Antibody substitutions against a Comamonas 4Fe-4S dicluster domain-containing protein

Target: MAAPRKALPEIDPQRCTGCGWCIAVCPPHVLSLQVQSATGFGSKRSTLHDVPGCTGCALCAVRCPFDAIEMVKIAKP

Starting antibody Fv, numbered sequentially along each chain: VH: QVQLVQSGGEVKKPGASVKVSCKASGYLSIKSYISWVRQAPGQGLEWMGWIRVSRGETKYAQKVQGRVSMTIDTHTSTANMELRSLRSDDTAVYYCAKYEKIYSPYDTYYQMVVWGQGTTVTVSS VL: DVVMTQSPLSLPVTLGQPASISCRSSQSVVDYYGDIYLSWFQQRPGQSPRRLIYKGSNRASGVPDRFSGSGSGTDFTLKISRVEAEDVGVYYCMQTLEEPWTFGGGTKVEIK

Predicted complex (target, then binder):
């Protein structure tokens, strides 16, 4: 069994370009492009849509060409 | 390797404010923190707080809470620390230090630390 | 606050001889995941600190291999296998597990 996950990706919407690279590299497929506007129109940004599915592997943060993703440590209860 | 260059020393009167700048020689990643540490003459090191490059989140030591403000200008890669309502016991060398948390797909790496050269702040009447 | 206690406060050594510095924390500096938040810094006279060891035992880039760190939990040691003249200075341990981040009181290494 792999070690427990230690961190989750946090995406900076101002740095993210919506390029989709993080989605392509995410093995459990927990990231998606979602619009940032309530109207359903406008720029799409990477969003962690499946928090339980994330393994914390950091591939998204390592591979982001725009330095838009930081792994943030999960606070221990 | 990124270097941190700080602003020059200052002499201030009690009650004044001081702003110390800390310029990075290169890009500051969103994974970076800038920490501020001071050292009174002949004394050890005292942590004052950190600021995350990501969204400018800050955490201040309780001892300086309410008197300190830390900011980062990402366009110039410059962190600033302002200490207000100066007292004589704020006389110290003030250092900035850069931390990073680095995660890889297969390993977790912690924190690299680079220190600035220090800025002497003297508070006297 | 996590209190970091160093010993000795002053450490005179003969050139070429080993030196050992102890750092003890008031509570564990190892987190739930087993990661160690203990670093060692060297401050030469008149200079800013520089990092020697991180994660308890990992040598930072450019640090000579005569420096080594060991320990776990609350008890950590920095060793210099053969002290050189350039090793004169004050050595600090630091924990970054909990804010406020705290340093040990320092150990002054001098040549006798």
């Amino acid at each position: 069994m792999a070690a427990p996950r230690k961190a989750l990706p946090e995406i900076d919407p101002q740095r993210c370009t919506g390029c989709g690279w993080c989605i392509a590299v995410c093995p459990p497929h927990v990231l998606s492009l979602q619009v940032q506007s309530a109207t359903g129109f406008g720029s799409k940004r990477s969003t962690l849509h499946d928090v339980p599915g994330c393994t914390g592997c950091a591939l998204c943060a390592v591979r982001c060409p725009f330095d838009a993703i930081e792994m943030v440590k999960i606070a221990k209860p | 390797q990124v270097q941190l260059v700080q602003s020059g020393g200052e002499v201030k009167k009690p009650g004044a404010s001081v702003k110390v700048s800390c310029k990075a020689s290169g890009y500051l990643s969103i994974k970076s923190y800038i920490s501020w540490v001071r050292q009174a003459p002949g004394q050890g090191l005292e942590w004052m707080g950190w600021i995350r490059v990501s969204r400018g989140e800050t955490k201040y030591a309780q001892k300086v809470q309410g008197r300190v403000s830390m900011t980062i200008d990402t366009h110039t890669s410059t962190a600033n620390m302002e200490l207000r309502s100066l007292r004589s016991d704020d006389t110290a060398v003030y250092y900035c230090a850069k931390y990073e948390k680095i995660y890889s797909p297969y390993d977790t790496y912690y924190q690299m630390v680079v220190w600035g050269q220090g800025t002497t702040v003297t508070v006297s009447s | 606050d996590v209190v970091m206690t160093q010993s000795p406060l002053s450490l005179p050594v003969t050139l070429g001889q080993p030196a050992s510095i102890s750092c003890r924390s008031s509570q564990s500096v190892v987190d739930y995941y087993g990661d160690i938040y203990l670093s060692w810094f060297q401050q030469r006279p008149g200079q800013s600190p520089r990092r020697l060891i991180y994660k308890g035992s990992n040598r930072a880039s450019g640090v000579p291999d005569r420096f080594s760190g060991s320990g776990s939990g609350t008890d950590f040691t920095l060793k210099i296998s053969r002290v050189e003249a350039e090793d004169v200075g004050v050595y600090y341990c630091m924990q970054t597990l909990e804010e406020p981040w705290t340093f040990g009181g320092g150990t002054k290494v001098e040549i006798k």

Every structure and outcome here is a computed prediction, not a laboratory measurement.

In the model, does heavy P105L/light D31F tighten or loosen the complex? It loosens it. Heavy P105 in CDR-H3 only grazes target C57 and L59, while light D31 in CDR-L1 forms a salt bridge with target K73. The variant has no reliable pose. Losing the charge pair or proline's stiffness could be responsible.

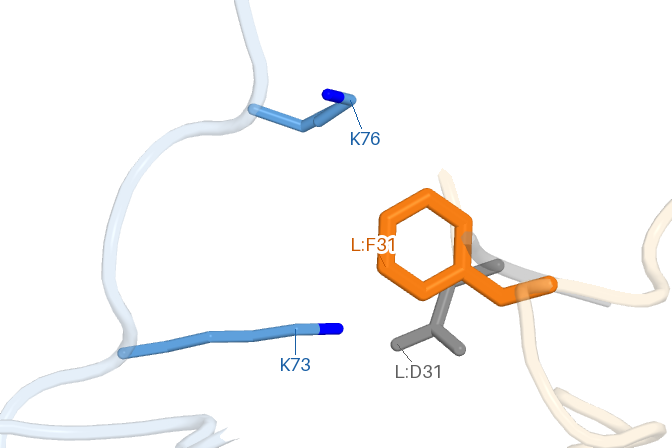
Light D31F, laid onto the earlier pose near target K73 and K76, with the old side chain gray, the new one orange and target residues blue. Dashes in these pictures mark polar contacts in a single prediction; some don't hold up in repeat predictions, and the text doesn't count them.

How is heavy V53E predicted to bind compared with the working design, still the starting antibody? About the same, so it is not kept. In CDR-H2, valine brushes target R15 and glutamate forms a salt bridge with it. The cost of stripping water from the charges may cancel the gain.

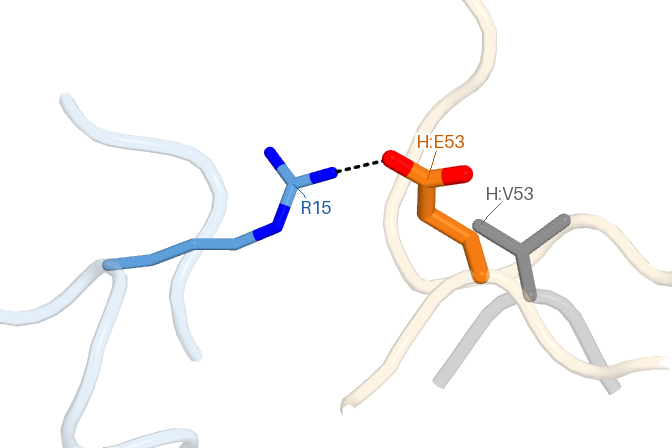
Heavy V53E beside target R15.

Does heavy R55L/light Y33A/Y37T help or harm predicted binding? It harms it. Heavy R55 in CDR-H2 hydrogen-bonds to the backbone of target I11. In CDR-L1, light Y33 rests against target K6 and K73, and light Y37 hydrogen-bonds to that K73. With all three shortened, the model finds no convincing pose, and the blame cannot be divided.

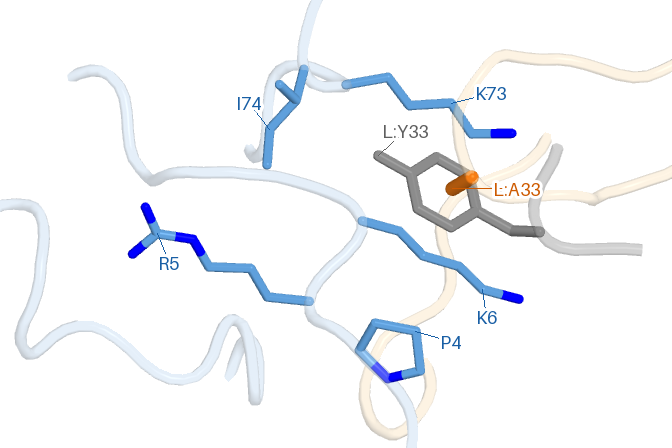
Light Y33A with target P4, R5, K6, K73 and I74.

What does heavy Y106H/light Y33W do to predicted binding? Very little, and neither substitution is kept. Heavy Y106 in CDR-H3 has no stable contact, and histidine just reaches target K6. The broader light W33 adds target P4, R5 and P77 to tyrosine's contacts, without evident benefit here.

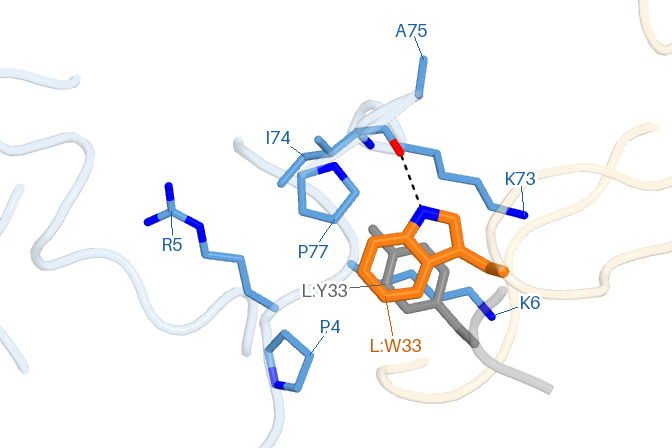
Light Y33W among target P4, R5, K6, K73 and P77.

Does heavy Y27S tighten or loosen the modelled complex? It loosens it. This CDR-H1 tyrosine hydrogen-bonds to target R15 and D67 and lies against the latter. Serine keeps a hydroxyl but is probably too short to reach them, and no dependable pose emerges.

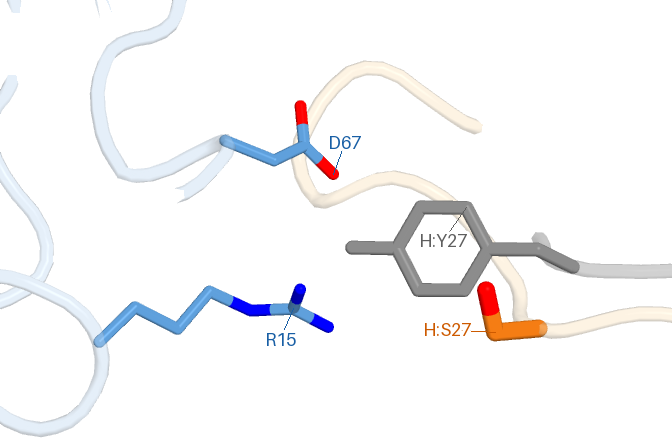
Heavy Y27S near target R15 and D67.

How does heavy S29R/light Y33W compare in predicted binding? It binds more tightly and becomes the working design. In CDR-H1, heavy position 29 trades a hydrogen bond to target D67 for packing against it. Light W33 spreads over target P4, R5, K6 and K73 and hydrogen-bonds to the backbone of target I74.

Elsewhere, heavy K31 loses its salt bridge to target D67. In CDR-H3, heavy K101 gains one to target E70 and a hydrogen bond to the target M71 backbone, while heavy Y103 reaches target A58. The gain may reflect this wider resettling, and neither substitution can claim it alone.

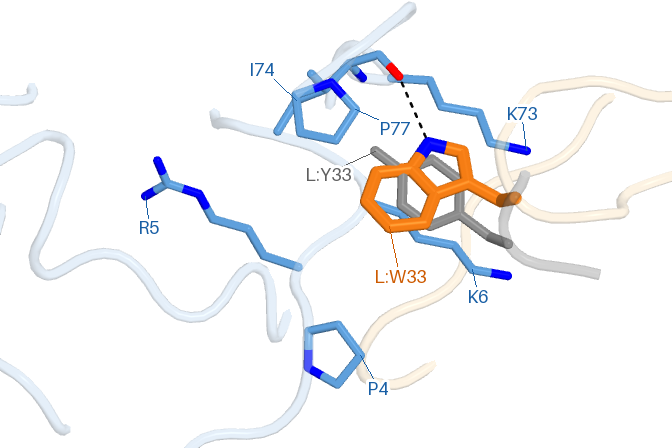
Light Y33W with target P4, R5, K6, K73 and I74.

Is heavy Y27Q/I30W/S54R expected to help or harm binding? It harms it greatly. Glutamine loses heavy Y27's contacts. Heavy I30 in CDR-H1 nestles against target R15 and D67 through E70; tryptophan adds target D12 but loses target E70 and the backbone hydrogen bond to target D67. In CDR-H2, heavy R54 replaces serine's hydrogen bond to target E70 with salt bridges to target E10 and E70. Neighboring heavy R52 loses target E10, suggesting that the arginines compete.

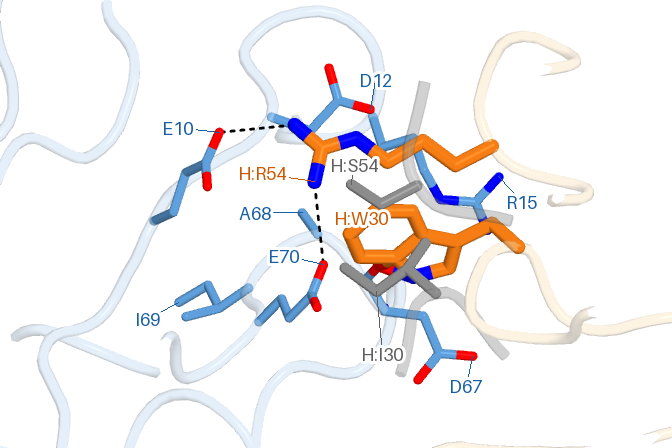
Heavy I30W/S54R with target E10, D12, R15 and D67 through E70.

What effect does heavy T108I have on predicted binding? It improves it and is carried forward. This CDR-H3 threonine only skims target A7, M71 and K73, whereas isoleucine packs against target A7 and M71. A nonpolar side chain probably suits that greasy patch better, even though heavy R55 loses its hydrogen bond to target I11.

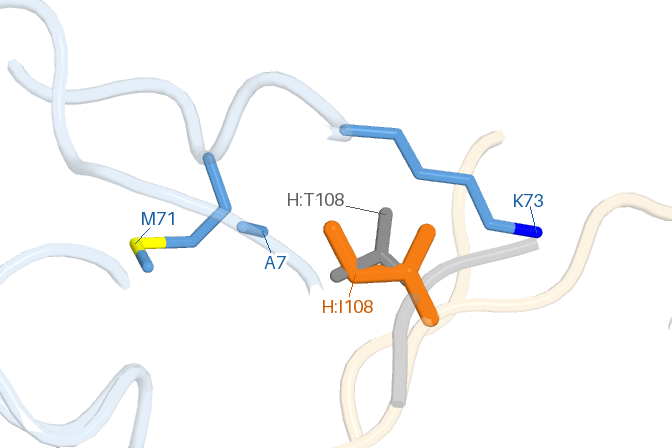
Heavy T108I beside target A7, M71 and K73.

In the model, does heavy K31R tighten or loosen the complex? Neither, so lysine stays. Both side chains at this CDR-H1 position carry a positive charge and make only glancing contact with target E70.

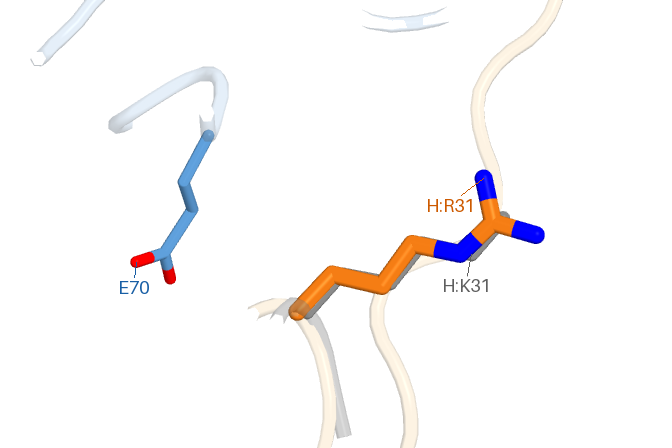
Heavy K31R near target E70.

How is heavy Y27R/K31R predicted to bind relative to the working design? About equally, and it is set aside. Heavy R31 again skims target E70, while heavy R27 gives up tyrosine's hydrogen bonds and only brushes target D67. Those bonds therefore seem dispensable here. Arginine's length and charge may compensate where serine could not, or the improved interface may be more forgiving.

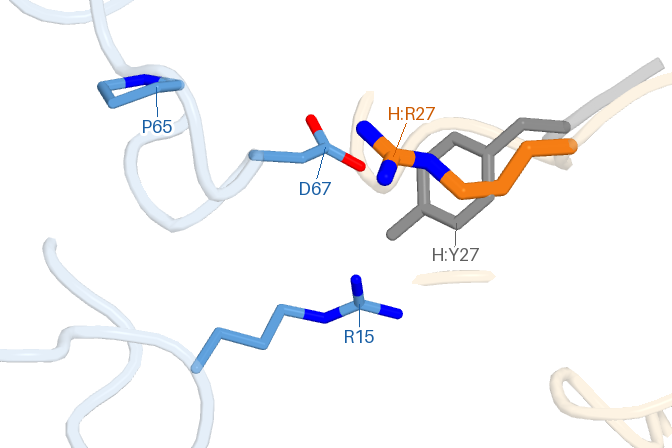
Heavy Y27R near target R15, P65 and D67.

Does heavy S54A/Y103L/Y106F help or harm modelled binding? It harms it badly. Alanine cannot make heavy S54's hydrogen bond to target E70. Heavy Y103 covers target A58, A61, V62 and M71 and hydrogen-bonds to the M71 backbone; leucine keeps only the packing on target V62 and M71. Heavy Y106, now against target T55 and C57, loses both as phenylalanine. Any of these losses could contribute.

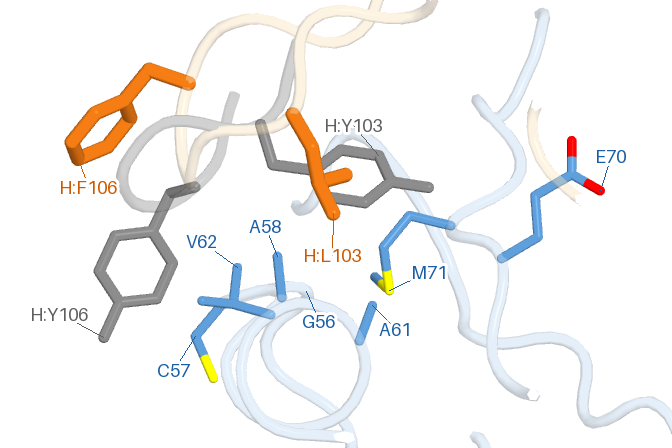
Heavy Y103L/Y106F with target C57, A58, A61, V62 and M71.

What does heavy Y33V/Y106H/Q111G do to predicted binding? It improves it, giving a new working design. Heavy positions 33 in CDR-H1 and 111 in CDR-H3 have no lasting target contact before or after. Heavy position 106 leaves target T55 and C57, and its backbone hydrogen-bonds to target K6. Heavy D107 switches its salt bridge from target K6 to K73. CDR-H3 may be sitting more favorably, but the contacts do not reveal which substitution matters.

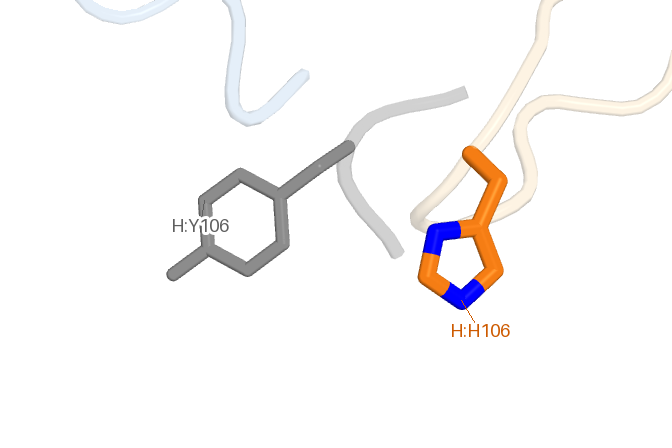
Heavy Y106H, with the old binder laid onto the new pose and no target residue close enough to draw.

Does heavy Y27H/R29S/light Y32L tighten or loosen the computed complex? It loosens it greatly. Histidine loses heavy Y27's hold on target R15 and D67. Heavy R29, by now salt-bridged to target D67, drops to a hydrogen bond as serine. In CDR-L1, leucine loses light Y32's packing on target K76 and P77. Weakening both chains' contacts together may explain the large drop.

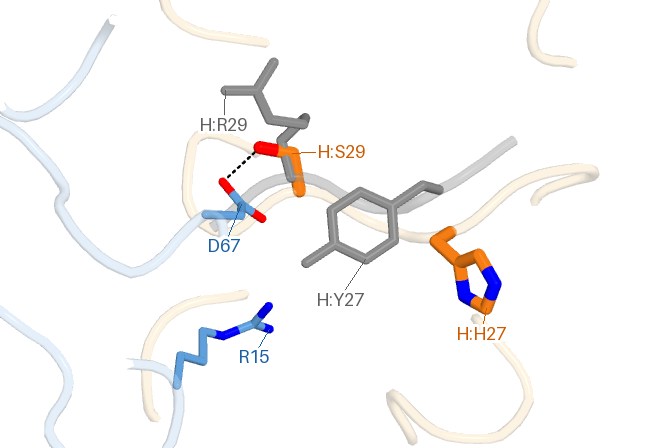
Heavy Y27H/R29S near target R15 and D67.

How does heavy R29Y/H106D/light Y37W compare in predicted binding? It roughly matches the working design and is not adopted. Heavy position 29 loses its salt bridge to target D67, and light position 37 its hydrogen bond to target K73, leaving faint contacts, so neither bond seems essential. Heavy D106 keeps the hydrogen bond to target K6, plausibly because it comes from the binder's backbone.

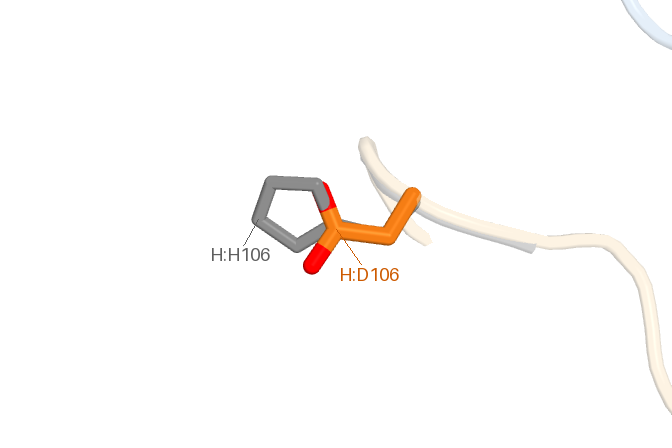
Heavy H106D, with no target residue close enough to draw.

Does heavy Y103D help or harm predicted binding? It harms it severely. Tyrosine lies across target A58, A61 and M71 and hydrogen-bonds to the M71 backbone. Aspartate retains only the packing on target M71, and heavy D107 loses its salt bridge to target K73. A short, charged side chain probably fits this largely nonpolar surface poorly.

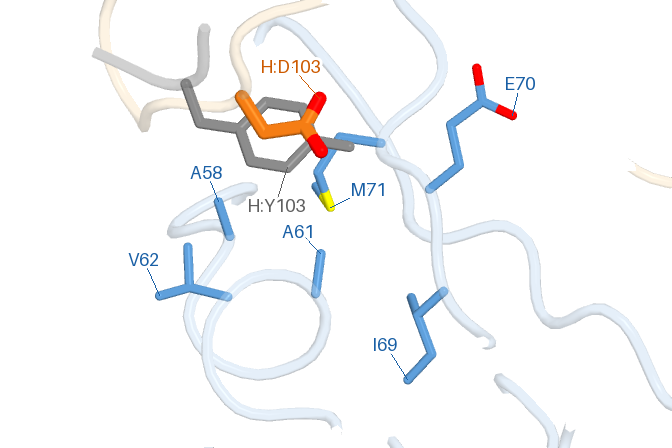
Heavy Y103D with target A58, A61, V62 and M71.

What effect does heavy K101T have on modelled binding? It impairs it sharply. Lysine pairs with target E70 and hydrogen-bonds to the target M71 backbone, while the short, neutral threonine holds neither. Heavy D107 and I108 also lose their contacts, suggesting that the lysine anchors much of CDR-H3.

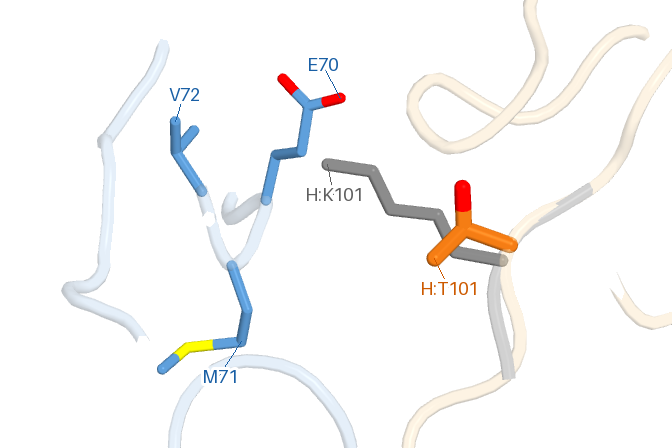
Heavy K101T near target E70, M71 and V72.

In the model, does heavy L28R/Y103A/light W33E tighten or loosen the complex? It loosens it greatly, leaving no trustworthy pose. Heavy L28 in CDR-H1 hardly meets target D67, but the other substitutions remove broad aromatic contacts. Losing those rings is a likely cause, although light E33 would complement the nearby target lysines in charge.

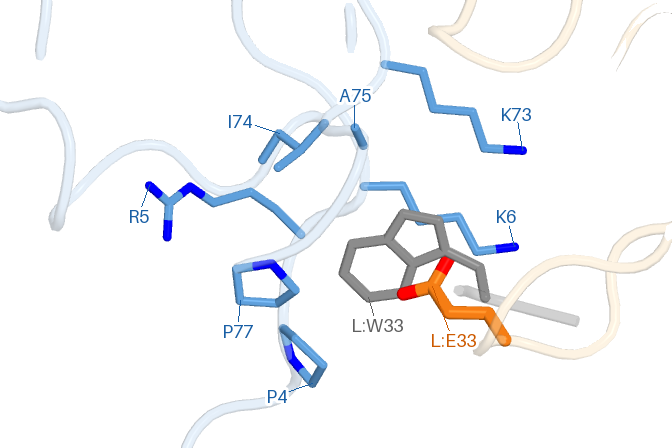
Light W33E, laid onto the earlier pose among target P4, R5, K6, K73, I74 and P77.

How is heavy L28F/Y103Q/D107N predicted to bind compared with the working design? Far more weakly. Heavy F28 gains a backbone hydrogen bond to target R15. Heavy Q103 keeps the hydrogen bond to target M71 and touches target E70, but leaves target A58 and A61. Neutral heavy N107 loses the salt bridge to target K73. Hydrogen bonding apparently cannot make up for the combined loss of ring and charge.

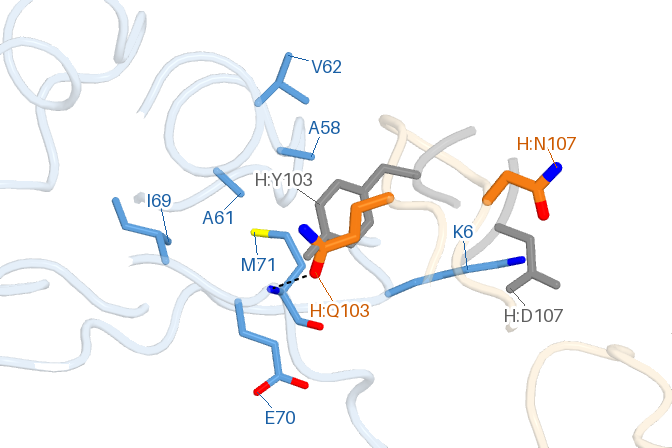
Heavy Y103Q/D107N with target K6, A58, A61, E70 and M71.

The best design overall carries heavy S29R/Y33V/Y106H/T108I/Q111G and light Y33W. It is predicted to bind far better than the starting antibody, with moderate confidence in its modelled interface.

Final design: VH: QVQLVQSGGEVKKPGASVKVSCKASGYLRIKSVISWVRQAPGQGLEWMGWIRVSRGETKYAQKVQGRVSMTIDTHTSTANMELRSLRSDDTAVYYCAKYEKIYSPHDIYYGMVVWGQGTTVTVSS VL: DVVMTQSPLSLPVTLGQPASISCRSSQSVVDYWGDIYLSWFQQRPGQSPRRLIYKGSNRASGVPDRFSGSGSGTDFTLKISRVEAEDVGVYYCMQTLEEPWTFGGGTKVEIK

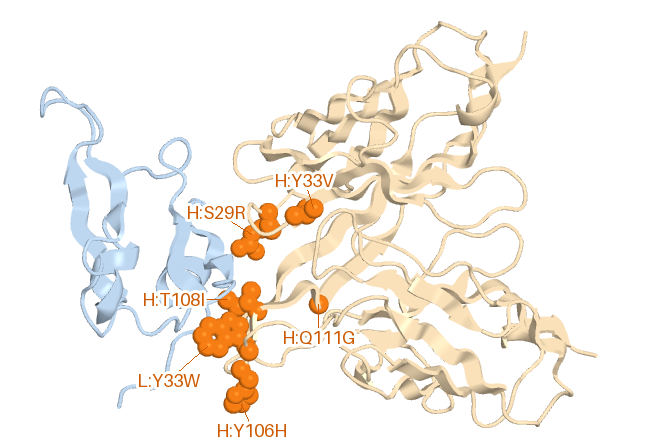
The final complex, with the target pale blue, the binder pale orange and side chains that differ from the start as orange spheres.

The predictions most clearly favor a CDR-H3 fitted around target M71: a long, positive side chain at heavy 101 for target E70, tyrosine at heavy 103 across target A58 and A61, and a nonpolar side chain at heavy 108 against target A7 and M71. Each is supported by a single substitution.

With less direct evidence, they favor heavy Y27, R29 and I30 around target D67, although heavy 27 appears to tolerate arginine and heavy 29 tyrosine. Heavy R52 meets target E10 and E70. The target's basic K6 and K73 region appears to suit the acidic heavy D107, light D31 and light D35, with aromatic rings at light 32 and 33 covering the neighboring lysines and prolines.

The predictions argue against shrinking heavy 27 to serine, removing the heavy 101 lysine or replacing the heavy 103 ring. Extra salt bridges alone offer no assured gain: one to target R15 changes little, and another arginine by target E10 and E70 belongs to a variant predicted to bind far more weakly.